# Shaping a minibinder against an EthD family reductase

The surface this binder covered on its target, an EthD family reductase, ran from a helix bearing leucines and arginines, through a long loop, to a beta strand. It offered hydrophobic patches, scattered charges and stretches of backbone. The 90-residue minibinder lay across it mainly with its third helix, assisted by the second and fourth.

Target sequence: MSKHVLLVFTDPQPGREEEFNAWYDEVHLPDVLGVPGYTAAQRFVARTGLHDEVPEHRYVAVYEIDEEDLPTALSNLREGLARAELSGAMAPALVTYGYTAVADRMTAAEARSVRERNR

Starting binder sequence: GIREELEEIFEEEVKKEGKIPRKVIAEVAQEIKDYLIENGKSEEDAIIIQVLVGIILSIYANSPPYETVKENLEEILDELEEIIEEAKKQ

The two are predicted to dock like this:
């Protein structure tokens, strides 16, 4: 099994942000985490960066995936979505990106150990 | 019909790239929304289907290279027709 992430960039329909967030947090995220291989997720809202740039989408959902490969995880998602009920509070112009881990996750504690060994 | 219209949208772009471009996804999803409205669906219900189509096609767009998408065109069109026909029943 390998580790991957799926990044899903979305916007609410104008004036429906509260409805969009309620559906996403209470219905959609749990439904996706019921799909084989999807092990954890967290949603983030866009913030103004250090250079005052505004992200193109207001929200991103980051899904953690443990699966043989990303195509398998995406096929599982497609099959799971066939029975999902989606919200009209979501704008249809979404963007997705998939990435496969190149190395194990590193914690701050692990990094301190590495830095101490490299002295 | 709608299948032939969708197929035409796909054929030029599939020949070029191997992945489904984002603007094609938006075009197909919009065509399906418009079709459903013309066939009596409410705007809200048609938007829900438009979103579903966008997600499904985005998943296909992240799939294997050009020849794989080309080989799967009939499957994609079959799935889109199933979505459309189910939506018309509701």
């Amino acid at each position: 099994m390998s580790k991957h992430v799926l990044l899903v960039f979305t916007d609410p329909q104008p004036g429906r942000e509260e409805e969009f967030n309620a559906w996403y947090d209470e219905v959609h995220l749990p439904d996706v985490l019921g799909v084989p291989g999807y092990t954890a997720a967290q949603r983030f809202v866009a913030r103004t960066g250090l250079h005052d740039e505004v992200p193109e989408h207001r929200y991103v959902a980051v899904y953690e995936i443990d699966e043989e490969d990303l195509p398998t995880a995406l096929s599982n998602l497609r099959e799971g979505l066939a029975r999902a009920e989606l919200s009209g509070a979501m704008a249809p112009a979404l963007v997705t990106y998939g990435y496969t881990a190149v190395a194990d996750r590193m914690t701050a504690a692990e990094a301190r150990s590495v830095r101490e060994r490299n002295r | 019909g709608i299948r032939e219209e969708l197929e035409e949208i796909f054929e030029e772009e599939v020949k070029k790239e191997g992945k489904i471009p984002r603007k094609v996804i938006a075009e197909v999803a919009q065509e399906i929304k418009d079709y459903l409205i013309e066939n009596g669906k409410s705007e809200e219900d048609a938007i829900i289907i438009q979103v579903l189509v966008g997600i499904i096609l985005s998943i296909y767009a992240n799939s294997p290279p050009y020849e794989t998408v080309k080989e799967n065109l009939e499957e994609i069109l079959d799935e889109l027709e199933e979505i459309i026909e189910e939506a018309k029943k509701q």

All structures and outcomes here were computed, and none was confirmed by experiment. Each variant was made from the running best and compared with it, and only improvements were carried forward.

## The target helix and the loop beyond it

The first variant, E79W, replaced a glutamate in the binder's fourth helix that formed a salt bridge with target R78. It was predicted to bind worse. The tryptophan found no lasting partner, and binder N62 lost a hydrogen bond to target T96. Giving up a charge pair for no new contact probably accounted for the decline.

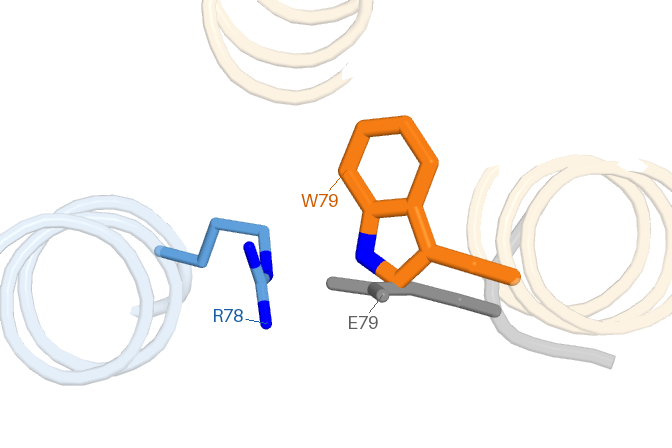
Binder mutation E79W beside target R78, with the old side chain in gray, the new one in orange and the target in blue. Dashes in these pictures mark polar contacts in a single prediction; the text counts only contacts that most of the models share.

L52R changed a third-helix leucine that rested against target L86. The mutation was expected to enhance affinity, and it joined the running best. Arginine kept the L86 contact and added hydrogen bonds to the backbone of target L81, A82 and A84. Carbonyl oxygens at the end of a helix often lack partners, so a long, positively charged donor plausibly suited this spot. Among other shifts, binder S58 gained a hydrogen bond to target T96.

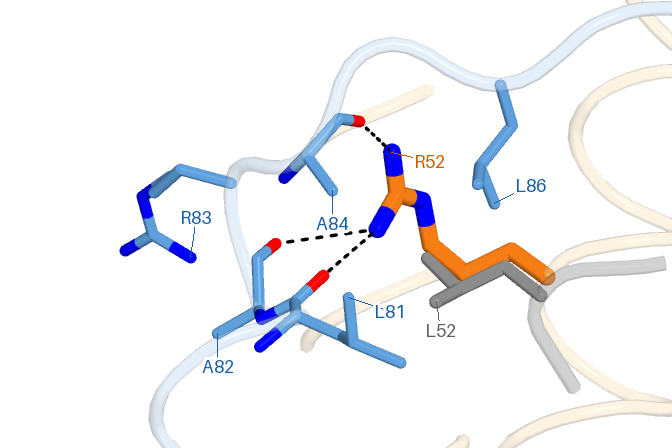
Binder mutation L52R with target L81, A82, A84 and L86.

Next came E44D, I56V and E75G. Binder E44 had paired with target R16 while lying near the like-charged E19, and binder I56 and E75 had met target R78 through packing and a salt bridge, respectively. The combination was computed to be unfavorable. None of the shorter side chains stayed in contact, which suggested that they lacked the reach.

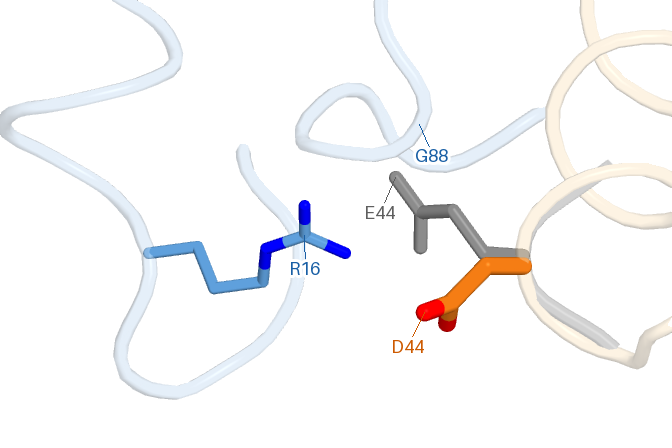
Binder mutation E44D with target R16 and G88.

E44P, R52Y and I59F altered the partner of target R16, the backbone-binding arginine, and an isoleucine nestled against target L74, L77 and R78. This variant was expected to be a much weaker binder. Both aromatic rings found hydrophobic contacts, but the hydrogen bonds from position 52 vanished, as did the R16 salt bridge. Proline can also strain a helix, so several causes were possible.

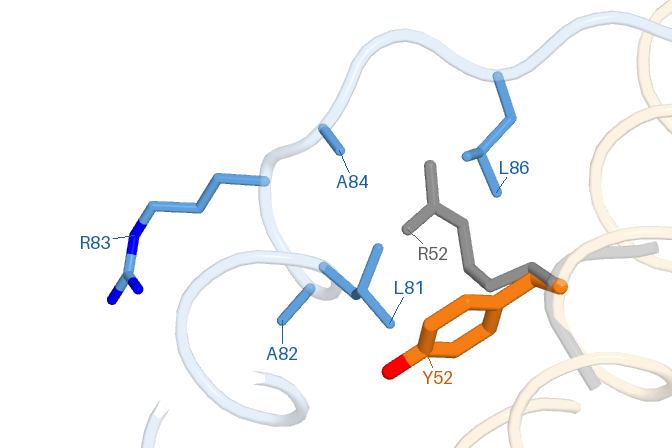
Binder mutation R52Y with target L81, A82, A84 and L86.

R52W changed only the arginine that bonded to the end of the target helix. Predicted binding was far worse. Tryptophan lay against target L81, A82 and L86 without those hydrogen bonds, and binder S58 and N62 lost theirs to target T96. Hydrophobic bulk apparently could not replace arginine's polar grip.

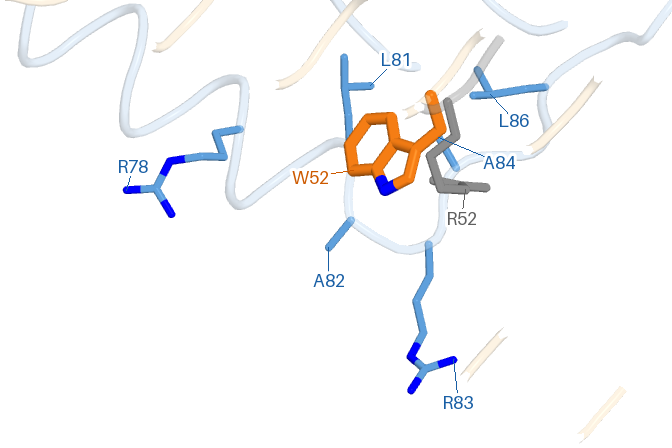
Binder mutation R52W with target R78, L81, A82, A84 and L86.

## The strand and the hydrophobic center

N62D replaced an asparagine that hydrogen-bonded to the backbone of target T96. It was expected to reduce affinity. Aspartate still touched T96 but made no hydrogen bond, and binder R22 lost a salt bridge to target E56. An unpaired negative charge was probably a poor fit beside this strand.

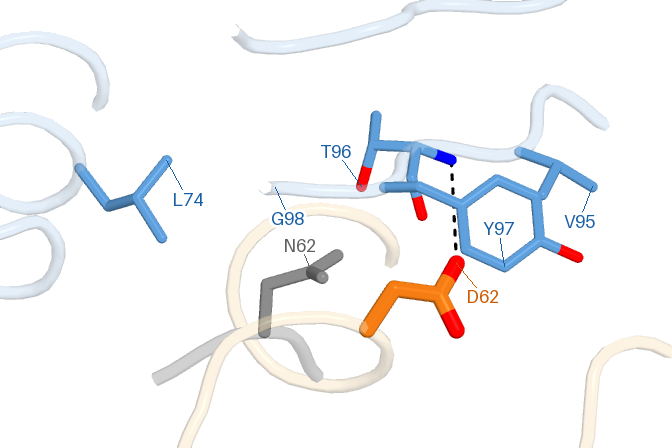
Binder mutation N62D with target L74, V95, T96 and Y97.

I49T, I55M and E86F arrived together. Of the original binder residues, only I55 consistently met the target, at L86, M90 and L94. The trio was computed to be favorable, and all three were carried forward. Methionine kept those neighbors and also reached target H28 and L81, binder F86 settled against target R83, and binder T49 stayed out of contact. A flexible chain filling the hydrophobic center may have helped, though no mutation was tested alone.

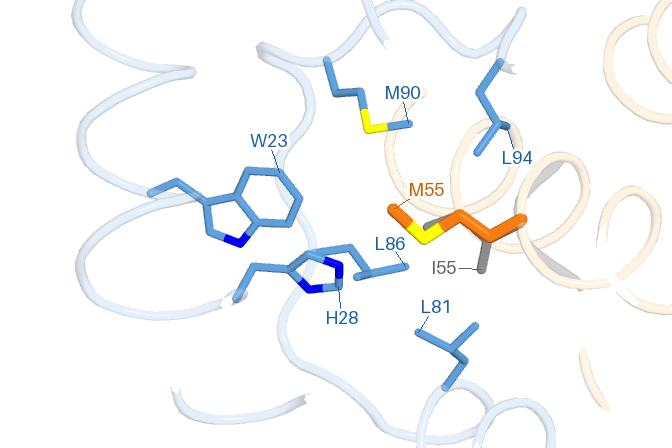
Binder mutation I55M among target W23, H28, L81, L86, M90 and L94.

## Along the target loop

I47L, R52I and Y60D changed an isoleucine against target G88, the arginine at the target helix's end, and a tyrosine hydrogen-bonded to target R78. The result was predicted to bind far worse. Binder L47 only grazed the surface, and I52 retained just target L86. A new salt bridge from binder D60 to R78 did not rescue the variant, whose likeliest handicap was the missing backbone bonds.

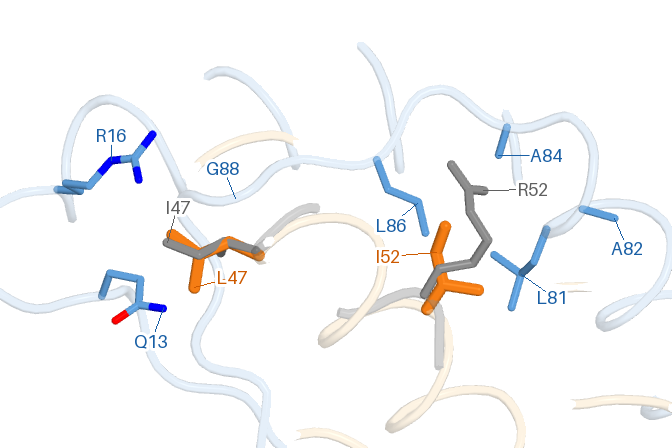
Binder mutations R52I and I47L with target Q13, R16, L81, A82, A84, L86 and G88.

Another variant combined R52F, at the same arginine, with E75D and F86W, where the old residues had brushed target R78 and leaned on target R83, respectively. It was expected to reduce affinity sharply. Phenylalanine made only nonpolar contacts with target L81, A82 and L86, while binder D75 and W86 held no contact. Again, the absence of arginine's hydrogen bonds offered a likely explanation.

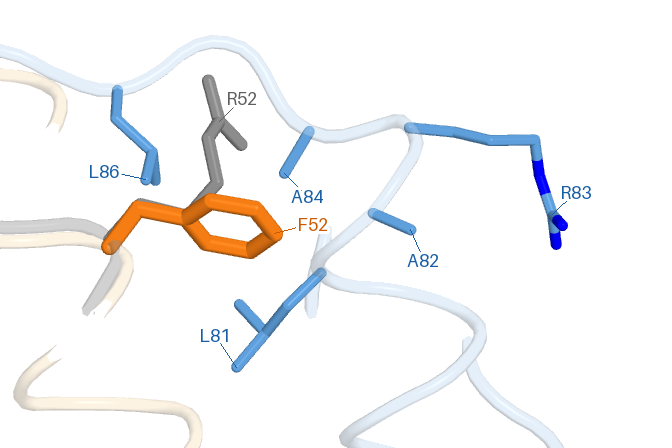
Binder mutation R52F with target L81, A82, A84 and L86.

E44T, I48Q and E75Y replaced the glutamate paired with target R16, an isoleucine covering target L86 and S87, and the glutamate skimming target R78. A weaker binder was expected from this set. Glutamine gained a hydrogen bond to the backbone of target L86, but threonine lost the salt bridge and tyrosine hardly reached R78. The new bond seemingly did not repay the losses.

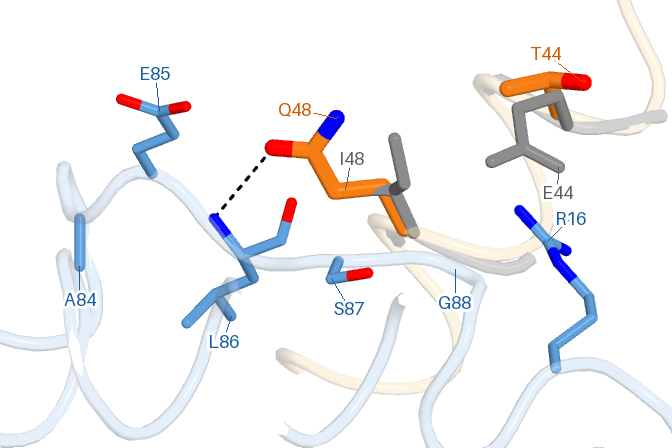
Binder mutations I48Q and E44T with target R16, L86, S87 and G88.

E44Q, V51E and N62R spanned the third helix, changing the partner of target R16, a valine against target M90 and P92, and the asparagine bonded to target T96. Together they were computed to be unfavorable. Binder Q44 and E51 bonded to the backbone of target S87 and G88, respectively, and binder R62 lay along target T96 and Y97. However, the R16 salt bridge disappeared and binder I48 left the loop. Placing a charge at valine's hydrophobic site may also have been costly.

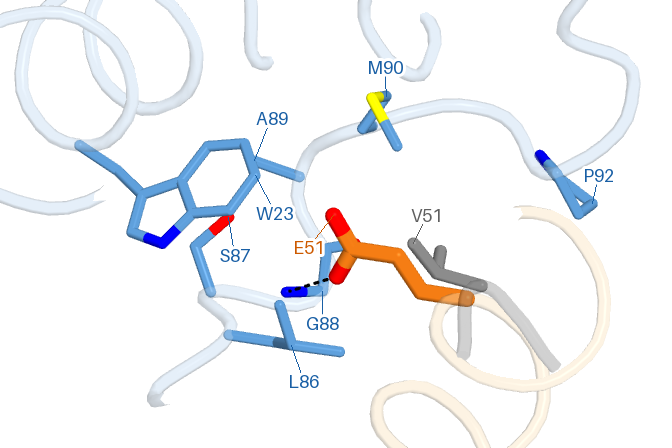
Binder mutation V51E with target L86, G88, M90 and P92.

## Across the face of the binder's third helix

G54A, N62L and S63E changed a glycine in faint contact with target P92 and L94, the asparagine at target T96, and a loop serine with no regular partner. This variant was predicted to bind better and became the running best. Alanine rested on P92, leucine spread across target L74, T96 and Y97, and glutamate formed a salt bridge with target R78. The asparagine's hydrogen bond was thus dispensable here, perhaps because hydrophobic contact replaced it, but the gain belonged to the set as a whole.

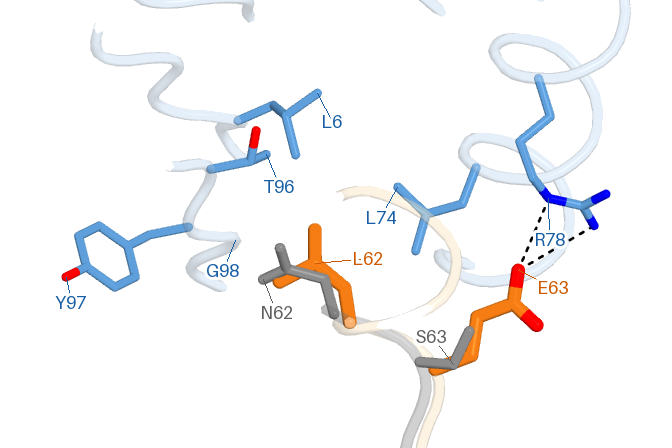
Binder mutations N62L and S63E with target L74, R78, T96 and Y97.

V51Y, A54W and Y60Q replaced the small residues beside target P92 and the tyrosine bonded to target R78. They were computed to be strongly unfavorable. Binder Y51 reached target W23 and binder W54 reached A93, but binder M55 lost target H28 and M90, and the glutamine made no hydrogen bond to R78. The large rings may have crowded an already snug center.

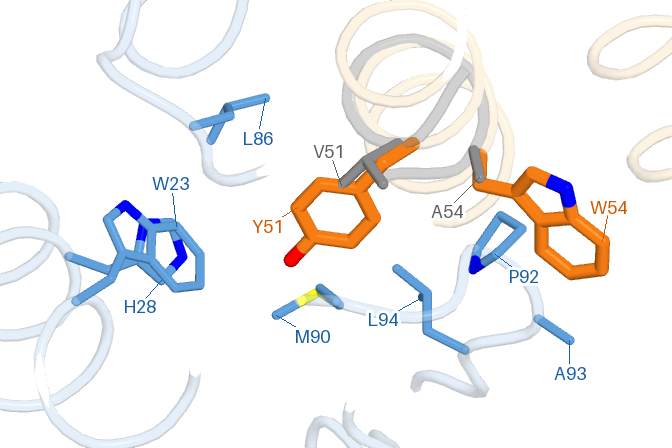
Binder mutations V51Y and A54W with target W23, H28, M90, P92, A93 and L94.

I47S, I48L and I56Y exchanged isoleucines that had touched, in turn, target G88, target L86 and S87, and target R78 and L81. The variant was expected to be a far weaker binder. Serine lost contact, leucine kept the same neighbors, and tyrosine retained only R78. Binder M55 also slipped from target H28, so looser hydrophobic packing was a plausible cause.

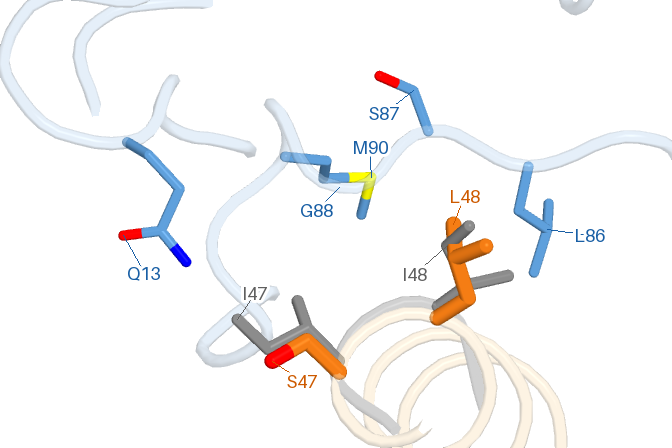
Binder mutations I48L and I47S with target L86, S87 and G88.

I48Y, Q50Y and V51I all faced the target loop, where the old residues had collectively covered L86, S87, M90 and P92. Binding was predicted to be much worse. The replacements still met the loop, but binder E44 parted from target R16 and binder I47 from target G88. Extra bulk may have lifted that end of the binder helix.

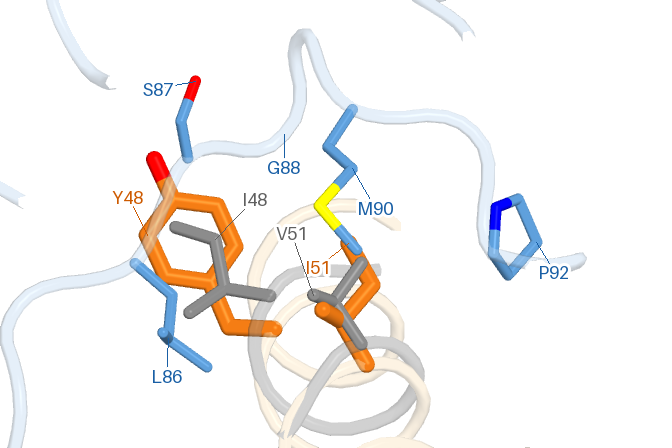
Binder mutations V51I and I48Y with target L86, S87, G88, M90 and P92.

V51L, R52F and I59Y replaced the valine at target M90 and P92, the backbone-binding arginine, and the isoleucine against target L74, L77 and R78. These mutations were expected to reduce affinity greatly. Tyrosine extended to target L81 and T96, but leucine missed P92 and phenylalanine offered no hydrogen bonds. Since replacing R52 alone had been so costly, the variant said little about the other two positions.

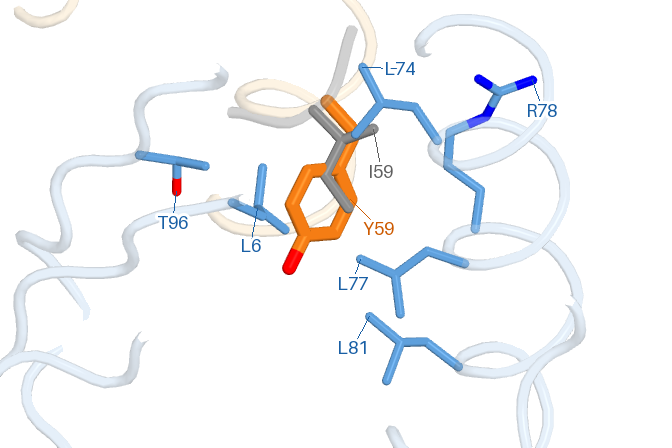
Binder mutation I59Y with target L74, L77, R78, L81 and T96.

## The polar rim

I47R, S58N and E63Q changed the isoleucine at target G88, the serine bonded to target T96, and the glutamate paired with target R78. Predicted binding was about the same. Arginine added contact with target Q13 but approached the like-charged R16, asparagine bonded to the backbone of target L94 and T96, and glutamine gave up the salt bridge. Gains and losses may have canceled, or each may have been small. The running best stood.

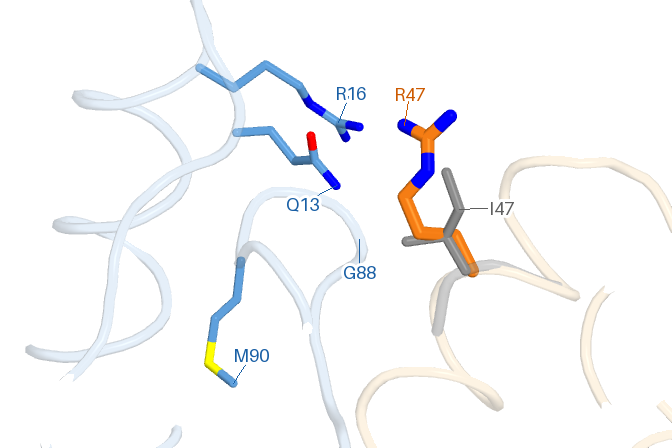
Binder mutation I47R with target Q13, R16, G88 and M90.

Y60R replaced the tyrosine that lay against target R78 and hydrogen-bonded to it. The mutation was computed to be roughly neutral and was not kept. Arginine stayed against R78 despite their shared charge, and binder E79 gained packing contact with R78. The contacts did not clearly explain this tolerance.

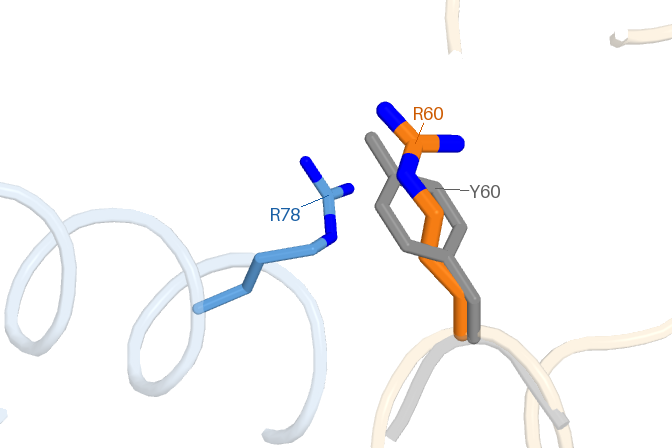
Binder mutation Y60R beside target R78.

## The whole interface

The overall best design carried I49T, L52R, G54A, I55M, N62L, S63E and E86F. It was predicted to bind far better than the start, with a confidently modelled interface.

Final binder sequence: GIREELEEIFEEEVKKEGKIPRKVIAEVAQEIKDYLIENGKSEEDAIITQVRVAMILSIYALEPPYETVKENLEEILDELEEIIEFAKKQ

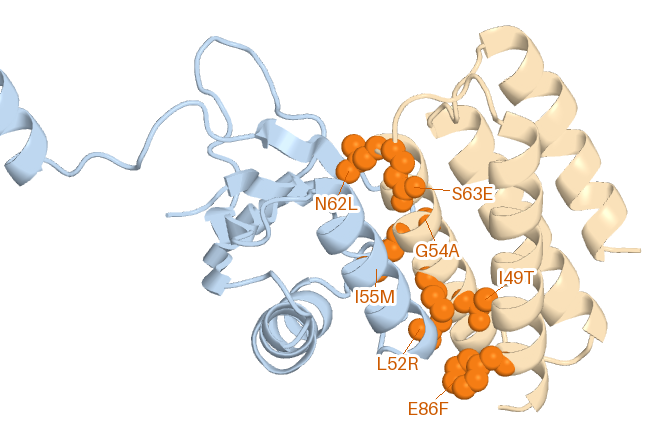
The final complex, with the target in pale blue, the binder in pale orange and side chains that differ from the start as orange spheres.

Most clearly, the predictions favored arginine at binder position 52, donating hydrogen bonds to the backbone of target L81, A82 and A84. It helped on its own, and every variant that traded it for a hydrophobic or aromatic residue was predicted to bind far worse.

Around that anchor, they favored nonpolar side chains of modest size: binder I47, I48, V51 and A54 along the target loop, M55 in the center, I56 and I59 on the target helix, and L62 by the strand. Variants with larger residues at 48, 51 or 54, or a charge at 51 or 62, fared worse, although most of this evidence came from combined mutations.

At the rim, the predictions favored keeping glutamates at binder positions 44 and 79, opposite target R16 and R78, while positions 58, 60 and 63 tolerated some polar alternatives. Above all, they argued against sacrificing the arginine's backbone bonds or crowding the target loop with large rings.